Nanobody variants against a Corynebacterium ABC transporter domain

The target is an ABC transporter domain-containing protein from Corynebacterium, possibly a single domain of it.

Target sequence: MLTIDADYGHSAALGHLNRSFDVGRVYGLKGPNGAGKSTLLQTLSGEIAPLNGTVFIDGAAPGSAAAAGSVISVGDPVFLPDLTVGEHFSVLSRRTGVDFTEIHELWALDQAILNSAVSDLSSGQRQRVYLAAQLYQPAKALLIDEPERHLDHTWIDFLAEELRHLAADGRCVVLASHSPAIFDACDEVVEIS

Starting nanobody: QVQLQESGGGLVQAGGSLRLSCTTSGFIRLLNLASWFRQAPGEEREFVGAINMKDGSTDYADSVEGRFTISRDNAKNTFYLQMNSLKTEDTAVYYCARSNLTLELARSVDNYFVWGQGTQVTVSS

The site combines helix and loop residues, mainly from target stretches Ser93 to Leu106, Tyr136 to Lys140 and Glu162 to Arg171. Numbering runs sequentially along each chain and follows no antibody scheme. Every structure and every change in binding here comes from computation, not measurement.

1. The first mutant pairs Phe27→Ile in CDR1 with Asn100→Asp in CDR3. The starting nanobody cannot be placed reliably on the target, so neither old residue has assignable contacts. Computed binding goes down. The mutant's placement is also uncertain, leaving no structural explanation, and the starting design remains the current lead.

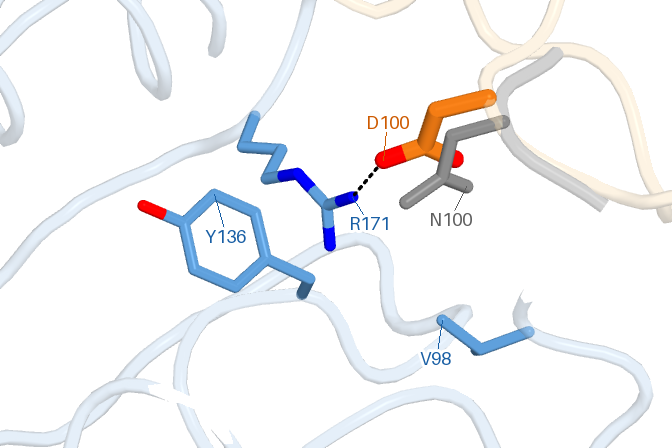
Asn100→Asp with target Val98, Tyr136 and Arg171; close-ups show the old side chain in gray, the new one in orange and target residues in blue. These views use one predicted model apiece and draw its polar contacts as dashes; the discussion ignores those that don't recur across predictions.

2. Thr102→Lys and Phe113→Gln are made together in CDR3, again with no known contacts for the old residues. Predicted affinity rises, and this mutant becomes the current lead. The nanobody now takes a defined position: Lys102 hydrogen-bonds to target Ser93 and pairs backbone to backbone with target Gly97, while Gln113 hydrogen-bonds to the backbone of target Asp169. These bonds may anchor the loop, but neither substitution can be credited alone.

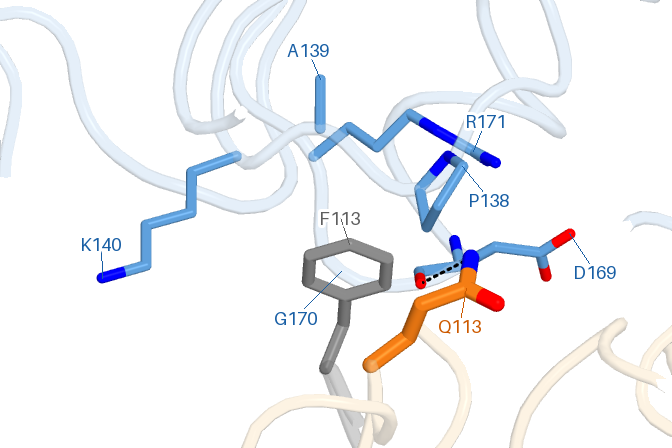
Phe113→Gln with target Pro138 to Lys140 and Asp169 to Arg171.

3. Val114→Tyr enlarges a CDR3 residue that only grazes target Asp169 and Gly170. Predicted affinity falls, so valine stays. The tyrosine rests against target Asp169 and hydrogen-bonds to its backbone, and binder Lys54 gains a salt bridge to target Glu105. However, binder Gln1 and Val2 lose their contacts with target Ala168, and binder Leu31 leaves Asp169. The ring probably shifts the nanobody at a net cost.

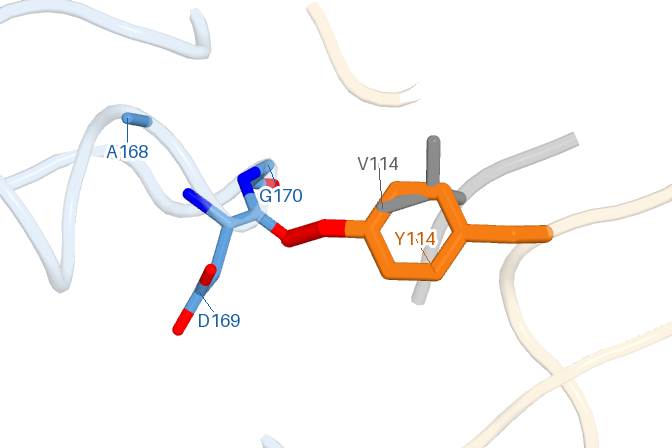
Val114→Tyr with target Ala168, Asp169 and Gly170.

4. This mutant combines Phe27→Ala and Asn100→Trp. In the current lead, Phe27 lies against target His165, while Asn100 makes a main-chain hydrogen bond with target Asp99 and also bonds to the backbone of target Tyr136. Computed binding goes down, and the pair is dropped. No reliable binding position remains. Tryptophan may be too bulky here, though its effect is not isolated.

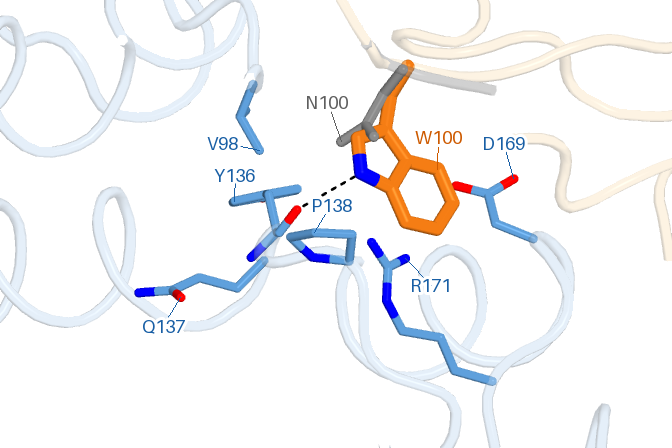
Asn100→Trp with target Val98, Tyr136 to Pro138, Asp169 and Arg171.

5. Arg29→Gly removes a CDR1 side chain that forms a salt bridge with target Glu162 and lies against target Leu106 and His165. Predicted affinity falls, and arginine is kept. The complex can no longer be modelled with confidence, plausibly because glycine gives up both charge pairing and packing while loosening the loop.

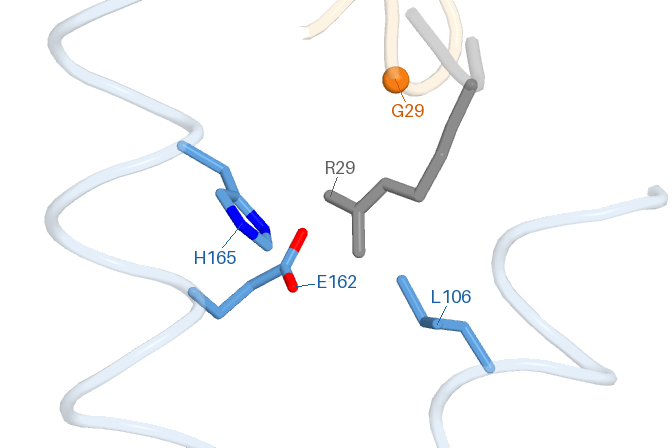
Arg29→Gly with target Leu106, Glu162 and His165.

6. Phe27→Ile, on its own, replaces the ring resting on target His165. Computed binding is essentially unchanged, and the current lead keeps phenylalanine. Isoleucine meets the same histidine, suggesting that this contact does not require an aromatic ring.

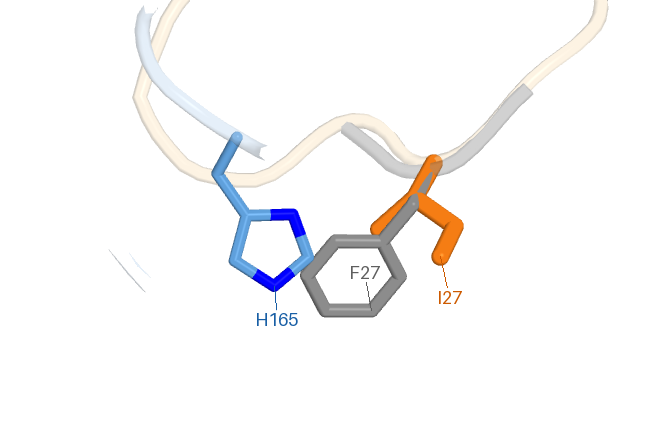
Phe27→Ile with target His165.

7. Gln113→Leu replaces the CDR3 amide that hydrogen-bonds to the backbone of target Asp169. Computed binding goes up, and leucine is carried forward. It gives up that bond and settles against target Pro138. Covering the nonpolar proline ring is probably worth more than a hydrogen bond that water could also supply.

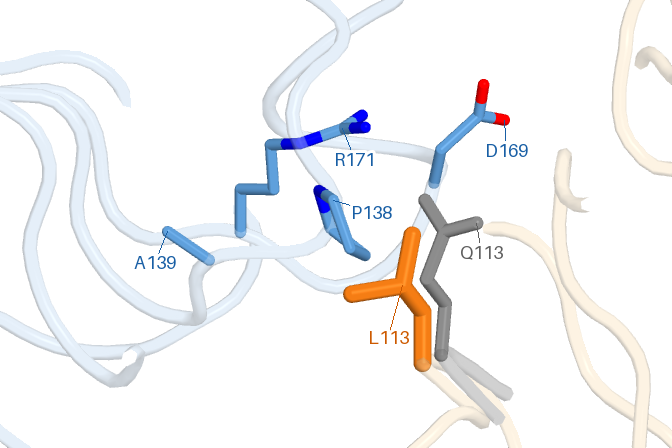
Gln113→Leu with target Pro138, Ala139, Asp169 and Arg171.

8. Lys54→Thr shortens a CDR2 residue in light contact with target Thr101 and Glu102. Predicted affinity falls, so lysine stays. Threonine makes no lasting contact with the target. The lysine's positive charge likely helps near acidic Glu102, since electrostatic attraction does not need tight packing.

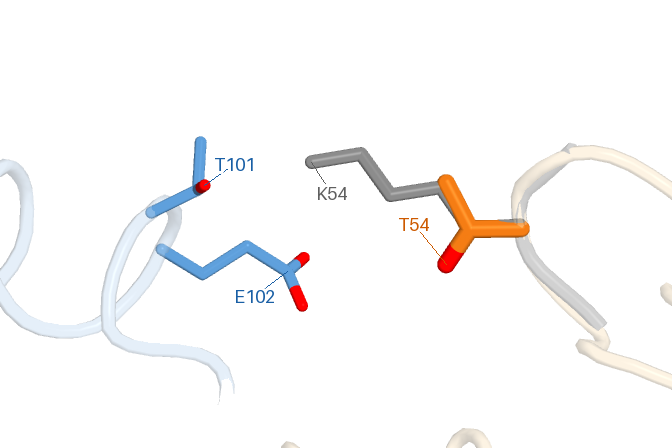
Lys54→Thr with target Thr101 and Glu102.

9. Leu105→Ala trims a CDR3 side chain that sits against target Gly97. Predicted affinity rises, making this mutant the current lead. Alanine only brushes Gly97, but binder Leu113 now also reaches target Ala139, Lys140 and Gly170. Removing bulk from one part of the loop may let another part seat more closely.

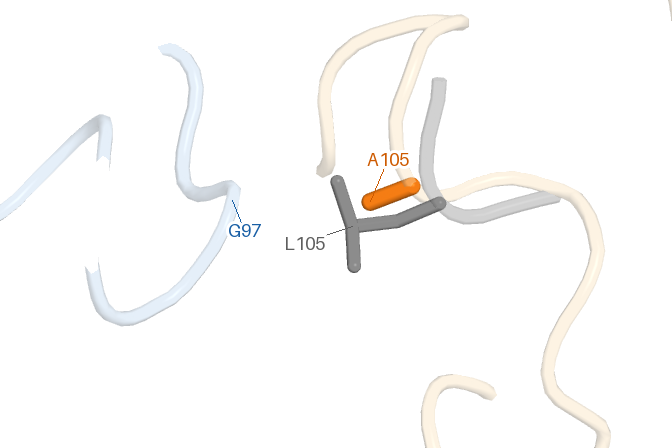
Leu105→Ala with target Gly97.

10. Phe27→Gly removes the side chain that touches target His165. Computed binding holds about level, and the current lead is unchanged. Glycine has no persistent target contact, so the packing between this position and the histidine appears to contribute little.

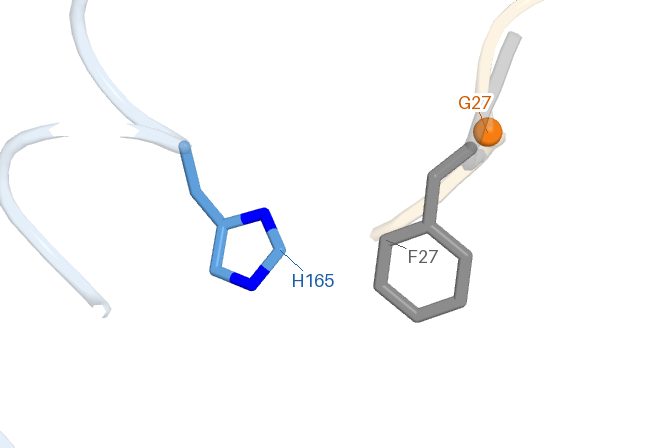
Phe27→Gly with target His165.

11. Leu30→Ile in CDR1 comes with Leu113→Ala in CDR3. Leu30 nestles among target Glu102, Ile103, Leu106 and Tyr136, and Leu113 among target Pro138, Ala139, Lys140, Gly170 and Arg171. Predicted affinity falls steeply, and both leucines are retained. The mutant has no dependable placement. Isoleucine branches nearer the backbone and alanine fills less space, so either or both could disturb the fit.

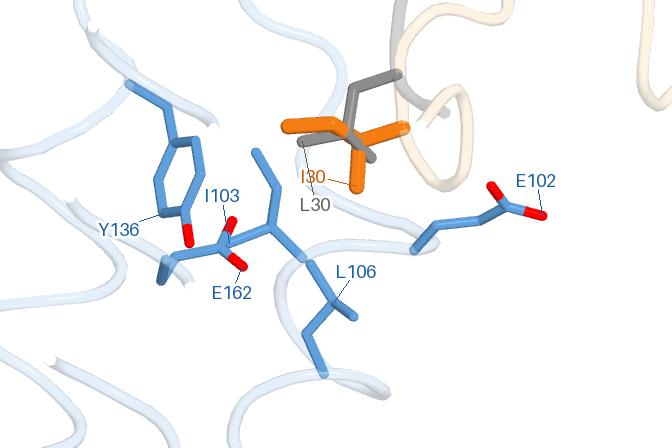
Leu30→Ile with target Glu102, Ile103, Leu106, Tyr136 and Glu162.

12. Asn100→Ile puts a nonpolar residue where asparagine hydrogen-bonds to the backbones of target Asp99 and Tyr136. Computed binding goes down sharply, so asparagine stays. Isoleucine leans on Tyr136, but both bonds are gone. Its side chain cannot satisfy a backbone polar group, and the packing apparently does not compensate.

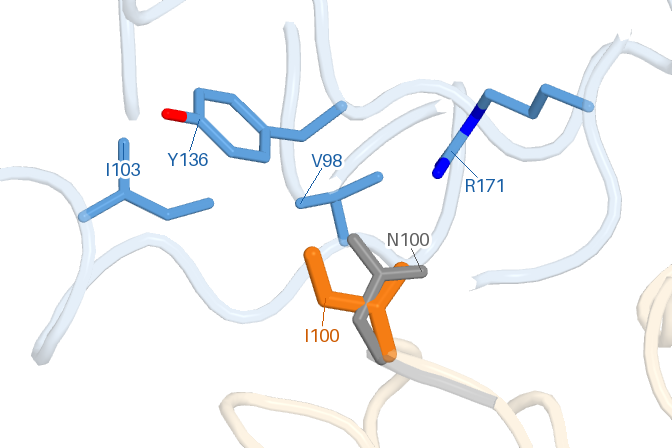
Asn100→Ile with target Val98, Ile103, Tyr136 and Arg171.

13. Leu101→Val and Ser108→Arg both lie in CDR3. Leu101 contacts target Gly97, Val98 and Pro138, whereas Ser108 has no regular partner on the target. Computed binding goes up, and both substitutions enter the current lead. Valine keeps only the Gly97 contact, the new arginine finds no stable partner, and binder Arg29 loses its packing against target Leu106. The contacts do not explain the gain, and either substitution could be responsible.

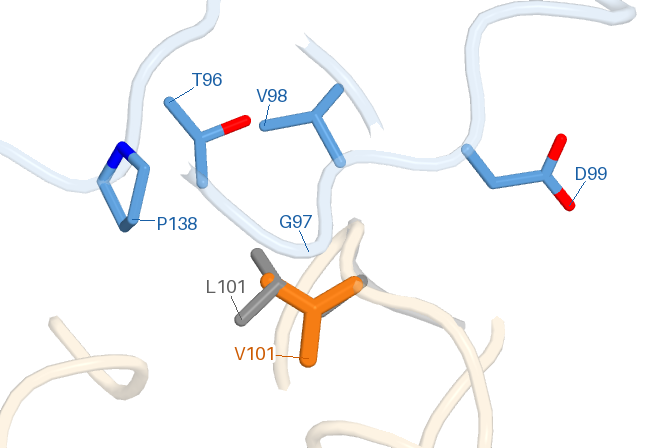
Leu101→Val with target Thr96 to Asp99 and Pro138.

14. Leu113→Asp introduces a negative charge where leucine lies between target loop segments Pro138 to Lys140 and Gly170 to Arg171. Predicted affinity falls by a wide margin, and leucine is kept. Aspartate forms a salt bridge with Arg171, but the leucine's packing disappears and binder Val114 comes away from target Asp169. Despite its basic residues, this patch seems to prefer nonpolar coverage to a charge pair.

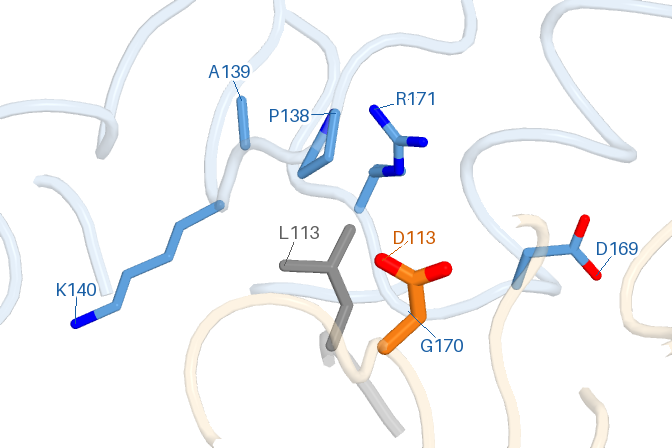
Leu113→Asp with target Pro138 to Lys140 and Asp169 to Arg171.

15. Leu30→Asp changes the CDR1 residue seated against target Glu102, Ile103, Leu106 and Tyr136. Computed binding goes down, leaving the current lead as it is. Aspartate loses that packing and sits close to target Asp169, although binder Arg29 gains a hydrogen bond to target His165. Lost hydrophobic contact and repulsion between the carboxylates probably outweigh the new bond.

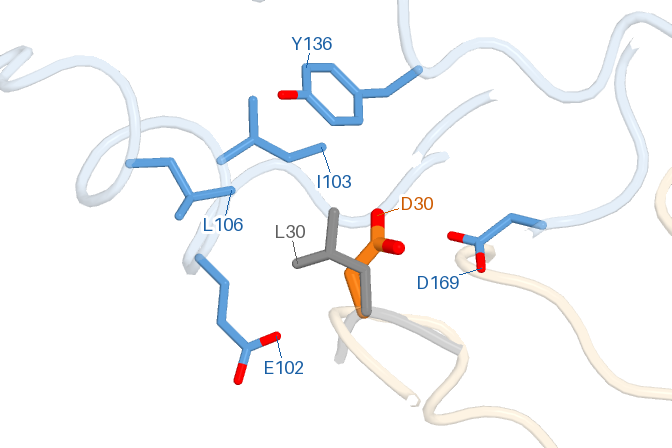
Leu30→Asp with target Glu102, Ile103, Leu106, Tyr136 and Asp169.

16. Asn100→Ile is paired with Val101→Asn. Asn100 bonds to the backbones of target Asp99 and Tyr136, and Val101 rests on target Gly97. Predicted affinity falls, and neither substitution is adopted. Ile100 keeps the main-chain bond to Asp99 this time and contacts target Val98, Ile103 and Tyr136. Asn101 touches Gly97 and hydrogen-bonds to the backbones of target Thr96 and Gly97. The bond to the Tyr136 backbone is still missing, however, and binder Leu30 loses contact with target Ile103, which together may account for the decline.

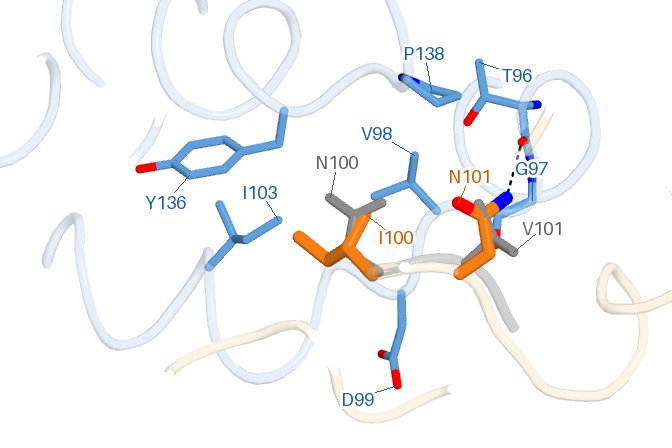
Asn100→Ile and Val101→Asn with target Thr96 to Asp99, Ile103, Tyr136 and Pro138.

The best design in the series is mutant 13, with a confidently modelled interface and predicted affinity far above that of the start. It differs from the starting nanobody by Leu101→Val, Thr102→Lys, Leu105→Ala, Ser108→Arg and Phe113→Leu, all in CDR3.

Final nanobody: QVQLQESGGGLVQAGGSLRLSCTTSGFIRLLNLASWFRQAPGEEREFVGAINMKDGSTDYADSVEGRFTISRDNAKNTFYLQMNSLKTEDTAVYYCARSNVKLEAARRVDNYLVWGQGTQVTVSS

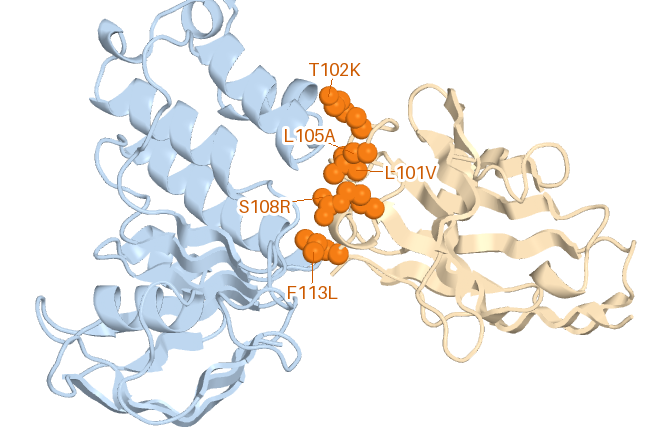
The whole final complex, with the target in pale blue, the binder in pale orange and side chains that differ from the start as orange spheres.

Against this target, the predictions favor a binder with leucines at positions 30 and 113. Leu30 covers the patch around target Ile103, Leu106 and Tyr136, and Leu113 fits between the target loops bearing Pro138 and Gly170. They also favor hydrogen bonds from CDR3 to the target backbone, particularly from Asn100 to target Asp99 and Tyr136. Binder Lys102 adds bonds to target Ser93 and Gly97, though it is never tested alone. Positive side chains suit binder positions 29 and 54, which form salt bridges with target Glu162 and Glu102, respectively, in the final model.

Elsewhere on the binder, the predictions prefer alanine to leucine at 105 and valine to tyrosine at 114. Val101 and Arg108 are supported only as a pair, and position 27 tolerates isoleucine or glycine. The changes to avoid are aspartate in place of Leu30 or Leu113, removal of the charge at 29 or 54, and replacement of Asn100. A new hydrogen bond or salt bridge does not ensure higher predicted affinity when it costs existing packing.